Engineer: The target is a non-specific lipid-transfer protein from Alphaproteobacteria: MSLTELTETVRGKVANSSISSIIKFDLGETGVIRIDGSQKPPAVDNEDGDADCTIKVSLDDFRDIMDGSQNAQMAFMMGKLKVEGDMGAAMQLAGAL

The starting design is a 91-residue minibinder: SKEAIELKLLFMFLDYWQKNPGGALKIIERIAKAQLKKISGDDAKELKKAVDKFKKDTKDEKAFRAVLVLRYENGADLFMKILEKELKKLQ

Here is the predicted structure of the unmutated complex.
């Protein structure tokens, strides 16, 4: 699953969400997926910028989490996910996924 | 979903950890105590070592994750059960 396909999957999952914050997935060299919850529905793009919460994860690990082959809390415990910033924003994202 | 609930609990703990590292240490120690009832030998020694490292620096994410590394079938479930119980006390 490519960055573009993952971005579309994220856009679909957050479209009906109550996310009100700016949340960024930092995929390293691959780029970013940024969710801007100041808009309804939340805007999703690949432009890097400021965020209330940044989730650092590789493209491969993010794909495996999104397709269900890897459990997200286990990935965090294994050090594959790093969460920085506002945990309230992160909790909003957990409800959408 | 169960996964979403567990992620929210994890993020609540991270929020608590940021604000109260000493309180987070007490929760980690309770989790480790429960895990030590189920393990012995080298695994128990490694868990104690990880907890001691976290005590010395409660901002050490490596030490925190070393406590959580699943060396036992039900380690993640036990962590989540104790975490939920402790976070409810704070509400």
């Amino acid at each position: 699953m490519s960055l573009t396909e993952l971005t579309e999957t994220v856009r679909g999952k957050v479209a009906n969400s109550s996310i009100s914050s700016i949340i960024k997935f930092d995929l390293g060299e691959t780029g970013v997926i940024r969710i801007d919850g100041s808009q309804k529905p939340p805007a999703v793009d690949n432009e890097d910028g400021d965020a209330d919460c940044t989730i650092k994860v590789s493209l491969d690990d993010f794909r495996d989490i999104m397709d269900g082959s890897q459990n997200a809390q286990m990935a965090f415990m294994m050090g594959k996910l790093k969460v920085e910033g506002d945990m309230g924003a992160a909790m909003q994202l957990a409800g959408a996924l | 979903s169960k996964e979403a609930i567990e992620l929210k609990l994890l993020f609540m703990f991270l929020d608590y950890w940021q604000k109260n590292p000493g309180g987070a240490l007490k929760i980690i120690e309770r989790i480790a105590k429960a895990q030590l009832k189920k393990i012995s030998g080298d695994d128990a020694k490694e868990l104690k070592k990880a907890v001691d490292k976290f005590k010395k620096d409660t901002k050490d994410e490596k030490a925190f994750r070393a406590v959580l590394v699943l060396r036992y079938e039900n380690g993640a479930d036990l962590f989540m059960k104790i975490l939920e119980k402790e976070l409810k006390k704070l509400q």

Where do they meet?

Analyst: At a mostly helical, methionine-rich patch of the target that includes A72, Q73, M74, F76, M77, V83, M87, A90, M91 and A94. The binder's first helix supplies most of the contacts, with others from its fourth. All structures and outcomes here are computed, and none is measured.

Engineer: The first candidate is L7V. Binder L7 rests against the target's A72 and Q73. How does valine fare?

Analyst: It ranks lower than the starting design, which remains the incumbent. No reliable bound arrangement emerges. Valine is shorter and less comfortable in a helix, so it may lack the reach or shape needed here.

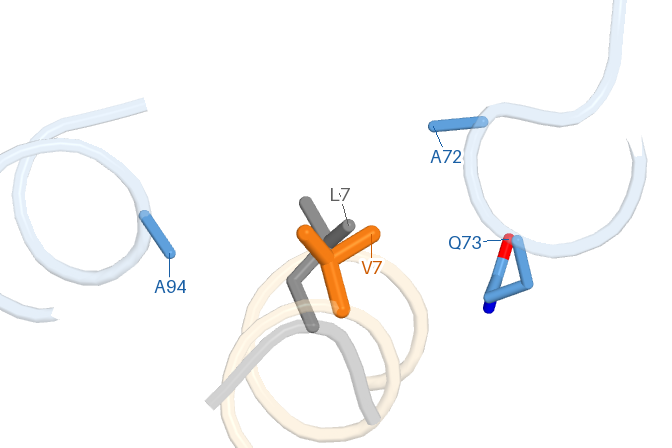
L7V beside target A72, Q73 and A94, with the old side chain gray, the new one orange and target residues blue. Throughout, dashed lines are the polar contacts of just the one model drawn; some don't hold up in repeat predictions, and the text doesn't count them.

Engineer: What about M12Q, where the binder's methionine touches target M91?

Analyst: It ranks about level and is not kept. Glutamine still meets M91, which suggests that a polar side chain of similar length can serve.

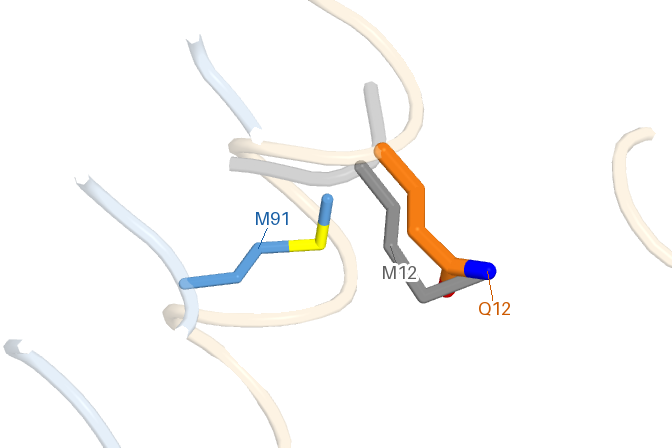
M12Q with target M91.

Engineer: Next come L10Q and D15V together. Binder L10 lies against target Q73 and F76, and D15 against M87.

Analyst: The pair scores far below the incumbent, and the binder's placement becomes uncertain. Putting a polar amide beside F76 could be costly, as could a branched valine in the helix, but the two effects cannot be separated.

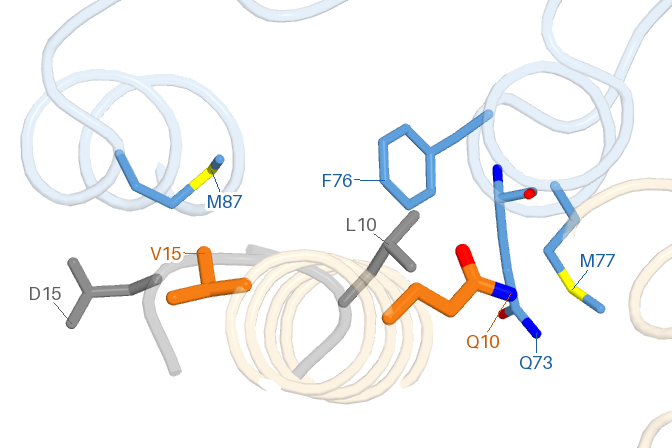
L10Q and D15V with target Q73, F76, M77 and M87.

Engineer: Suppose M12Q is combined with L14F. Binder M12 contacts target M91, while L14 contacts F76 and M87.

Analyst: That candidate outperforms the incumbent in silico and replaces it. Q12 keeps M91, and F14 touches F76 but not M87. Binder L7 gains target F76 and A94, K8 shifts from A94 to M91, and R65 stops leaning on F76. Since M12Q alone makes little difference, L14F is the likely cause, perhaps because a broad aromatic ring suits the surface at F76.

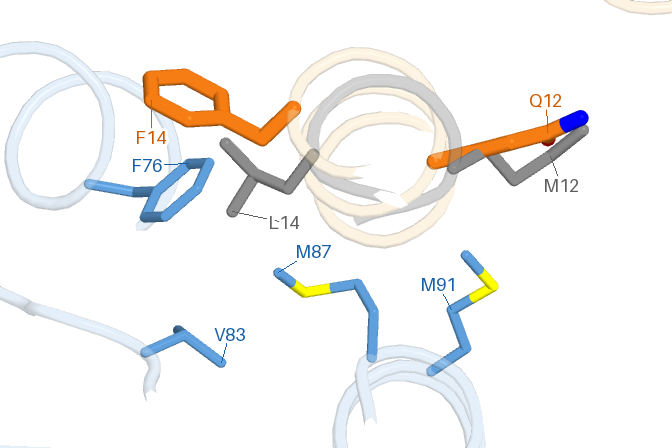
L14F and M12Q with target F76, V83, M87 and M91.

Engineer: In the incumbent, binder Y72 hydrogen-bonds to target Q73 and lies against Q73, M74 and M77. What does Y72F do?

Analyst: The ranking hardly moves, so tyrosine stays. Phenylalanine retains only the M74 contact, suggesting that the hydroxyl's hydrogen bond is dispensable.

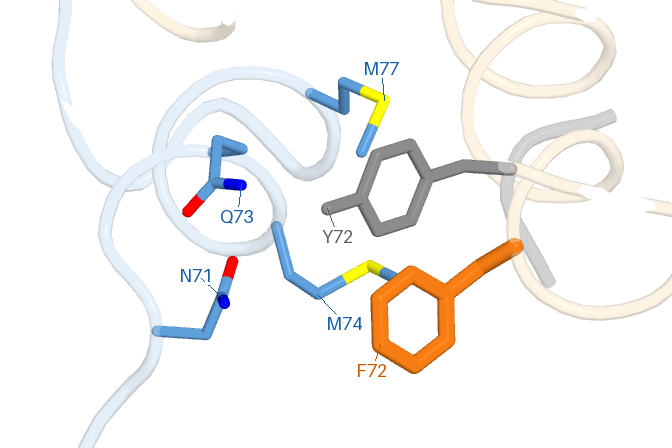
Y72F with target N71, Q73, M74 and M77.

Engineer: And E61L? Binder E61 has no consistent contact with the target.

Analyst: It ranks far lower. Leucine makes no lasting contact either, but binder R65 loses its hydrogen bonds to the backbone of target F76 and M77, and L7 loses F76. The acid sits one helical turn from R65 and may help position it, so the effect could be indirect.

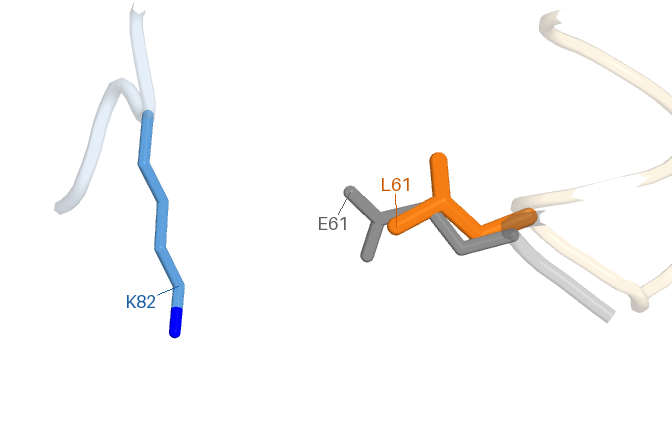
E61L with target K82.

Engineer: Binder E6 touches target Q73 and hydrogen-bonds to it. How does E6Y compare?

Analyst: The two are roughly tied, and E6 stays. Tyrosine lies against Q73 without the hydrogen bond, while the backbone of binder E3 gains one to Q73. That exchange may offset the loss.

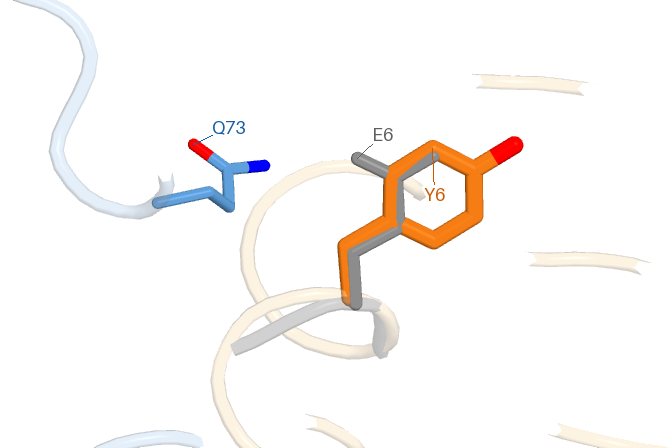
E6Y with target Q73.

Engineer: Now take D52K, R71M and E73K. Binder D52 and R71 have no regular partner on the target, and E73 only grazes target M74.

Analyst: This candidate scores far above the incumbent, and all three mutations carry forward. Binder K73 now rests against M74, plausibly through the hydrocarbon part of lysine, while K52 and M71 remain off the interface. The binder also becomes more positive, which may matter against a target that is acidic overall. The contacts alone hardly explain so large a gain, and no single mutation can take the credit.

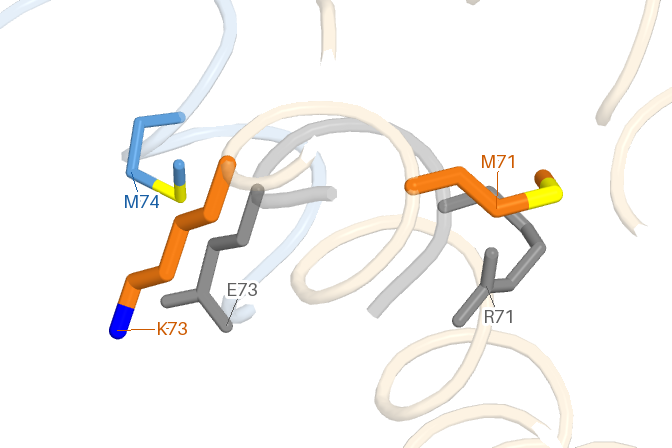
E73K and R71M with target M74.

Engineer: What happens with L70I? Binder L70 does not consistently reach the target.

Analyst: It ranks much the same and is set aside. Isoleucine also stays off the interface, and exchanging similar hydrophobic residues there probably disturbs little.

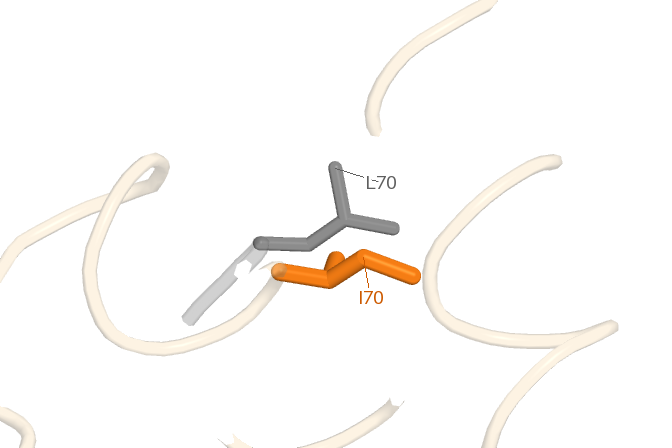
L70I, with no target residue close enough to be drawn.

Engineer: Consider L10S with F14I. Binder L10 now touches target Q73, F76 and M77, and F14 touches F76.

Analyst: Together they underperform by a wide margin in silico. Both still meet F76, and serine hydrogen-bonds to Q73, but its M77 contact is gone. Binder E3 loses Q73, and E6 trades its hydrogen bond to Q73 for one through its backbone. Smaller side chains probably cover the hydrophobic surface less well, though either mutation could dominate.

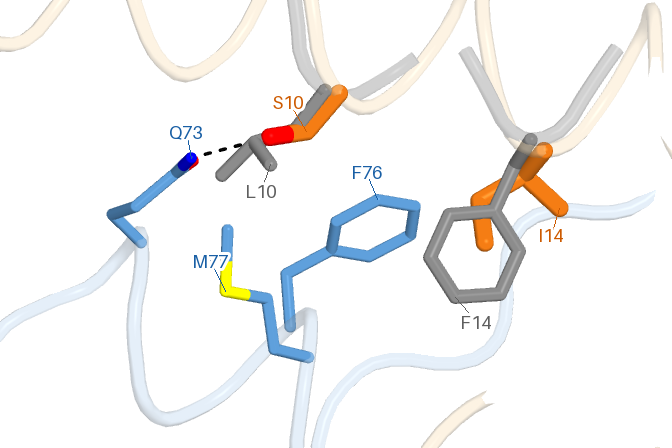
L10S and F14I with target Q73, F76 and M77.

Engineer: How does Y72F fare in the present incumbent? The binder's tyrosine still hydrogen-bonds to target Q73 and touches Q73, M74 and M77.

Analyst: Again it scores about level, and Y72 is retained. This time phenylalanine keeps all those neighbors and gives up only the hydrogen bond, more evidence that the hydroxyl adds little.

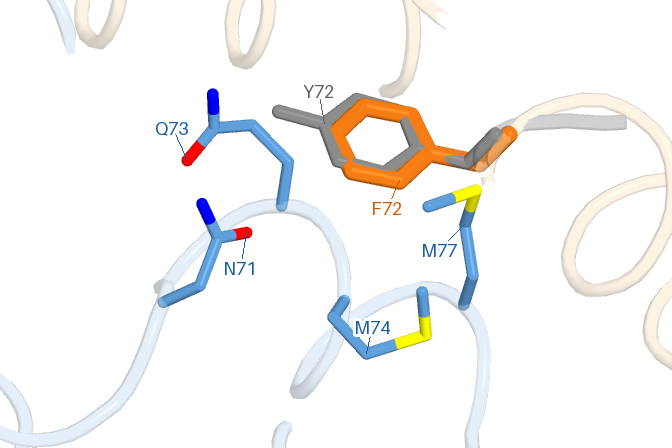
Y72F with target N71, Q73, M74 and M77.

Engineer: Binder E61 now brushes target K82. What about E61D?

Analyst: There is no real change in rank, so E61 stays. The shorter aspartate has no lasting target contact. Set beside E61L, this suggests that negative charge or polarity matters more here than reach.

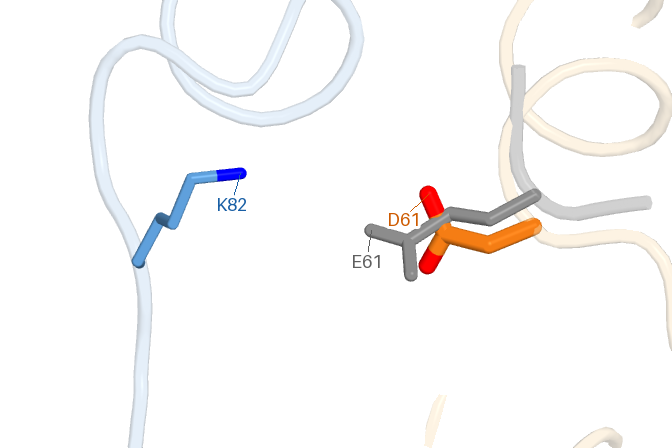
E61D with target K82.

Engineer: And Y72M, replacing the binder tyrosine that bonds to target Q73 and covers M74 and M77?

Analyst: That one scores below the incumbent. Methionine keeps M74 and M77 but loses Q73, and binder K73 loses M74. Since phenylalanine is tolerated, the likely explanation is that a flat, rigid ring supports this patch better than a flexible chain.

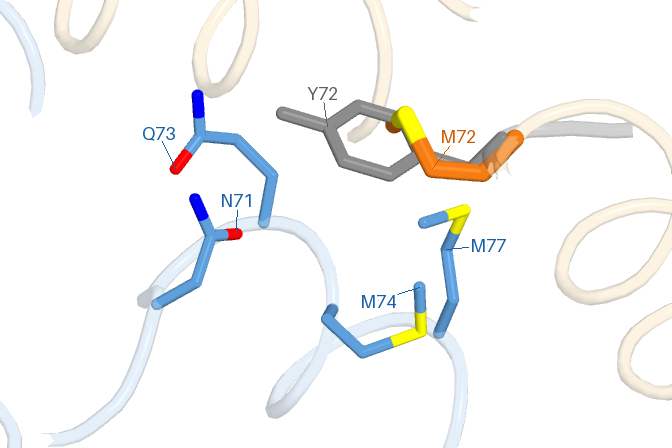
Y72M with target N71, Q73, M74 and M77.

Engineer: Binder F11 sits among target F76, V83, M87, A90, M91 and A94. What does F11Q give?

Analyst: A far lower rank. Glutamine reaches only F76 and M87, while binder L7 loses A94 and Q12 loses M91. Binder R65 also moves away from the like-charged target K82, evidently without making up the loss. A polar amide probably cannot fill this hydrophobic pocket as the ring does.

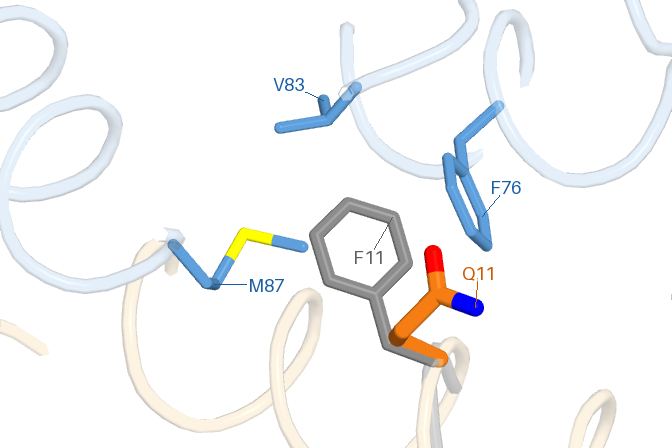
F11Q with target F76, V83 and M87, the old binder laid onto the new pose.

Engineer: What of F11R with Y72L? Binder F11 occupies that pocket, and Y72 meets target Q73, M74 and M77.

Analyst: The candidate heavily underperforms in silico, with no dependable docking to read contacts from. Arginine would put a charge among nonpolar residues, and leucine removes the other ring. Both are plausible costs, but their shares are unknown.

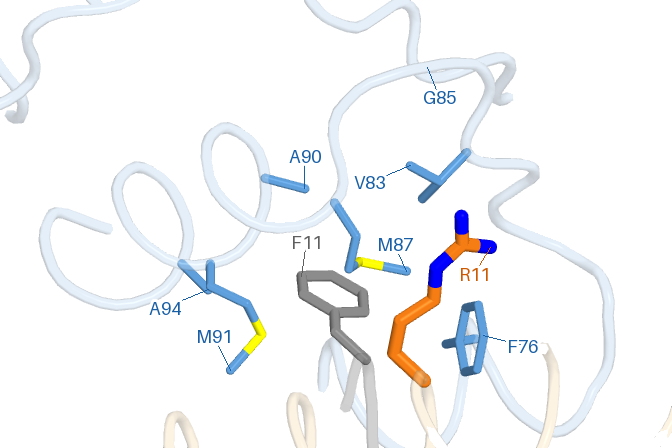
F11R with target F76, V83, G85, M87, A90, M91 and A94.

Engineer: Another candidate combines E3Q, F11S and L68R. Binder E3 touches target Q73, F11 fills the pocket, and L68 touches M77.

Analyst: It ranks far below the incumbent, and where it sits is unclear. Serine would leave the pocket largely empty, in keeping with the F11Q result. Arginine beside M77 could also hurt, and E3Q cannot be judged separately.

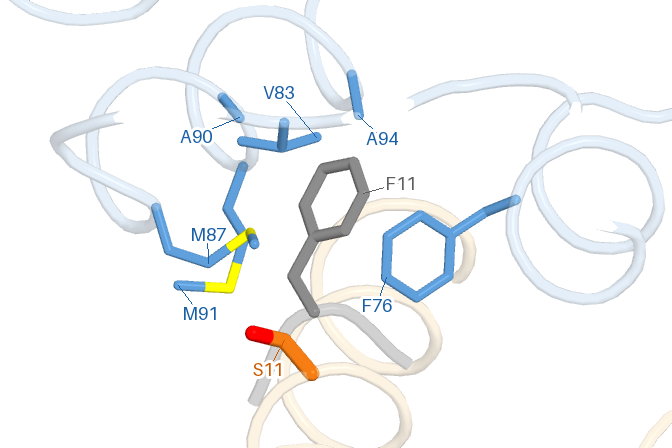
F11S with target F76, V83, M87, A90, M91 and A94.

Engineer: Binder R65 hydrogen-bonds to the backbone of target F76 and M77, touches M77 and G79, and lies near the positive K82. How does R65K do?

Analyst: It ranks higher and becomes the incumbent. Lysine rests against F76 and M77, without the backbone bonds or the close approach to K82. Binder F14 gains M87, while V69 loses target M78 and Y72 loses its packing against Q73. Less charge repulsion and a closer nonpolar fit may outweigh those losses. It also suggests that the lost R65 bonds do not fully explain E61L.

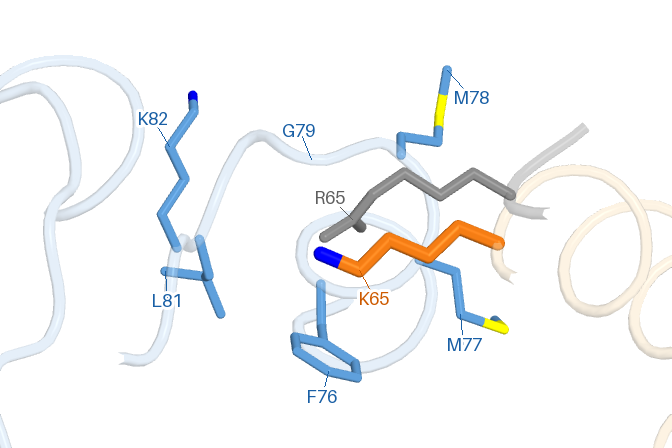
R65K with target F76, M77, M78, G79, L81 and K82.

Engineer: What about E3A, F14T and L68S? Binder E3 contacts target Q73, F14 contacts F76 and M87, and L68 contacts M77.

Analyst: This combination scores far lower and is dropped. Alanine only skims Q73, threonine keeps F76 without M87, and serine still meets M77. Binder Y72 regains Q73, but L7 and F11 lose A94, and K65 loses F76. Shrinking these side chains together probably loosens the fit, with no one mutation isolated.

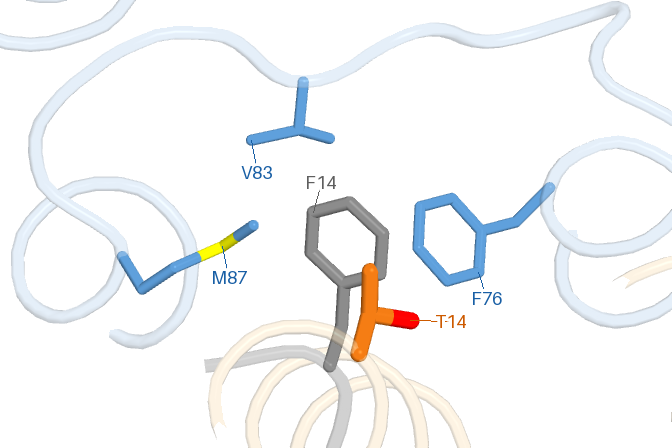
F14T with target F76, V83 and M87.

Engineer: Which design comes out best overall?

Analyst: The one carrying M12Q, L14F, D52K, R65K, R71M and E73K. It ranks far higher than the start, and its interface is predicted with confidence. Its sequence is: SKEAIELKLLFQFFDYWQKNPGGALKIIERIAKAQLKKISGDDAKELKKAVKKFKKDTKDEKAFKAVLVLMYKNGADLFMKILEKELKKLQ

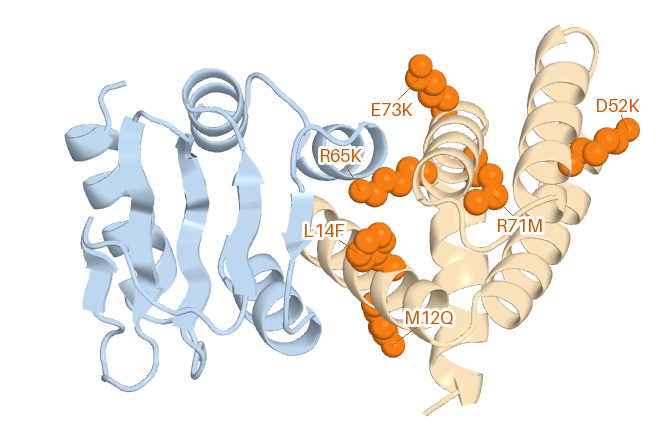
The final complex, with the target pale blue, the binder pale orange and side chains that differ from the start as orange spheres.

Engineer: So what does this target want from a binder?

Analyst: The predictions favor broad hydrophobic coverage. On the binder's first helix, F11 fills the pocket formed by target F76, V83, M87, A90, M91 and A94. Leucine at binder position 7 is preferred to valine, and phenylalanine at 14 appears to suit target F76 and M87. Leucine at 10 is worth keeping, although it is only changed alongside other mutations.

On the fourth helix, they favor an aromatic ring at binder position 72, over target M74 and M77, and lysine rather than arginine at 65. Binder L68, V69 and K73 complete the cover of those methionines, though the support for K73 is shared with K52 and M71. Position 61 does better with an acid than with leucine, despite scarcely meeting the target.

Binder positions 6, 12 and 70 tolerate the substitutions tried, and the side-chain hydrogen bonds to target Q73 look individually expendable. The predictions argue against a polar or charged residue at binder position 11, losing the ring at 72, and making several hydrophobic contact residues smaller or more polar at once.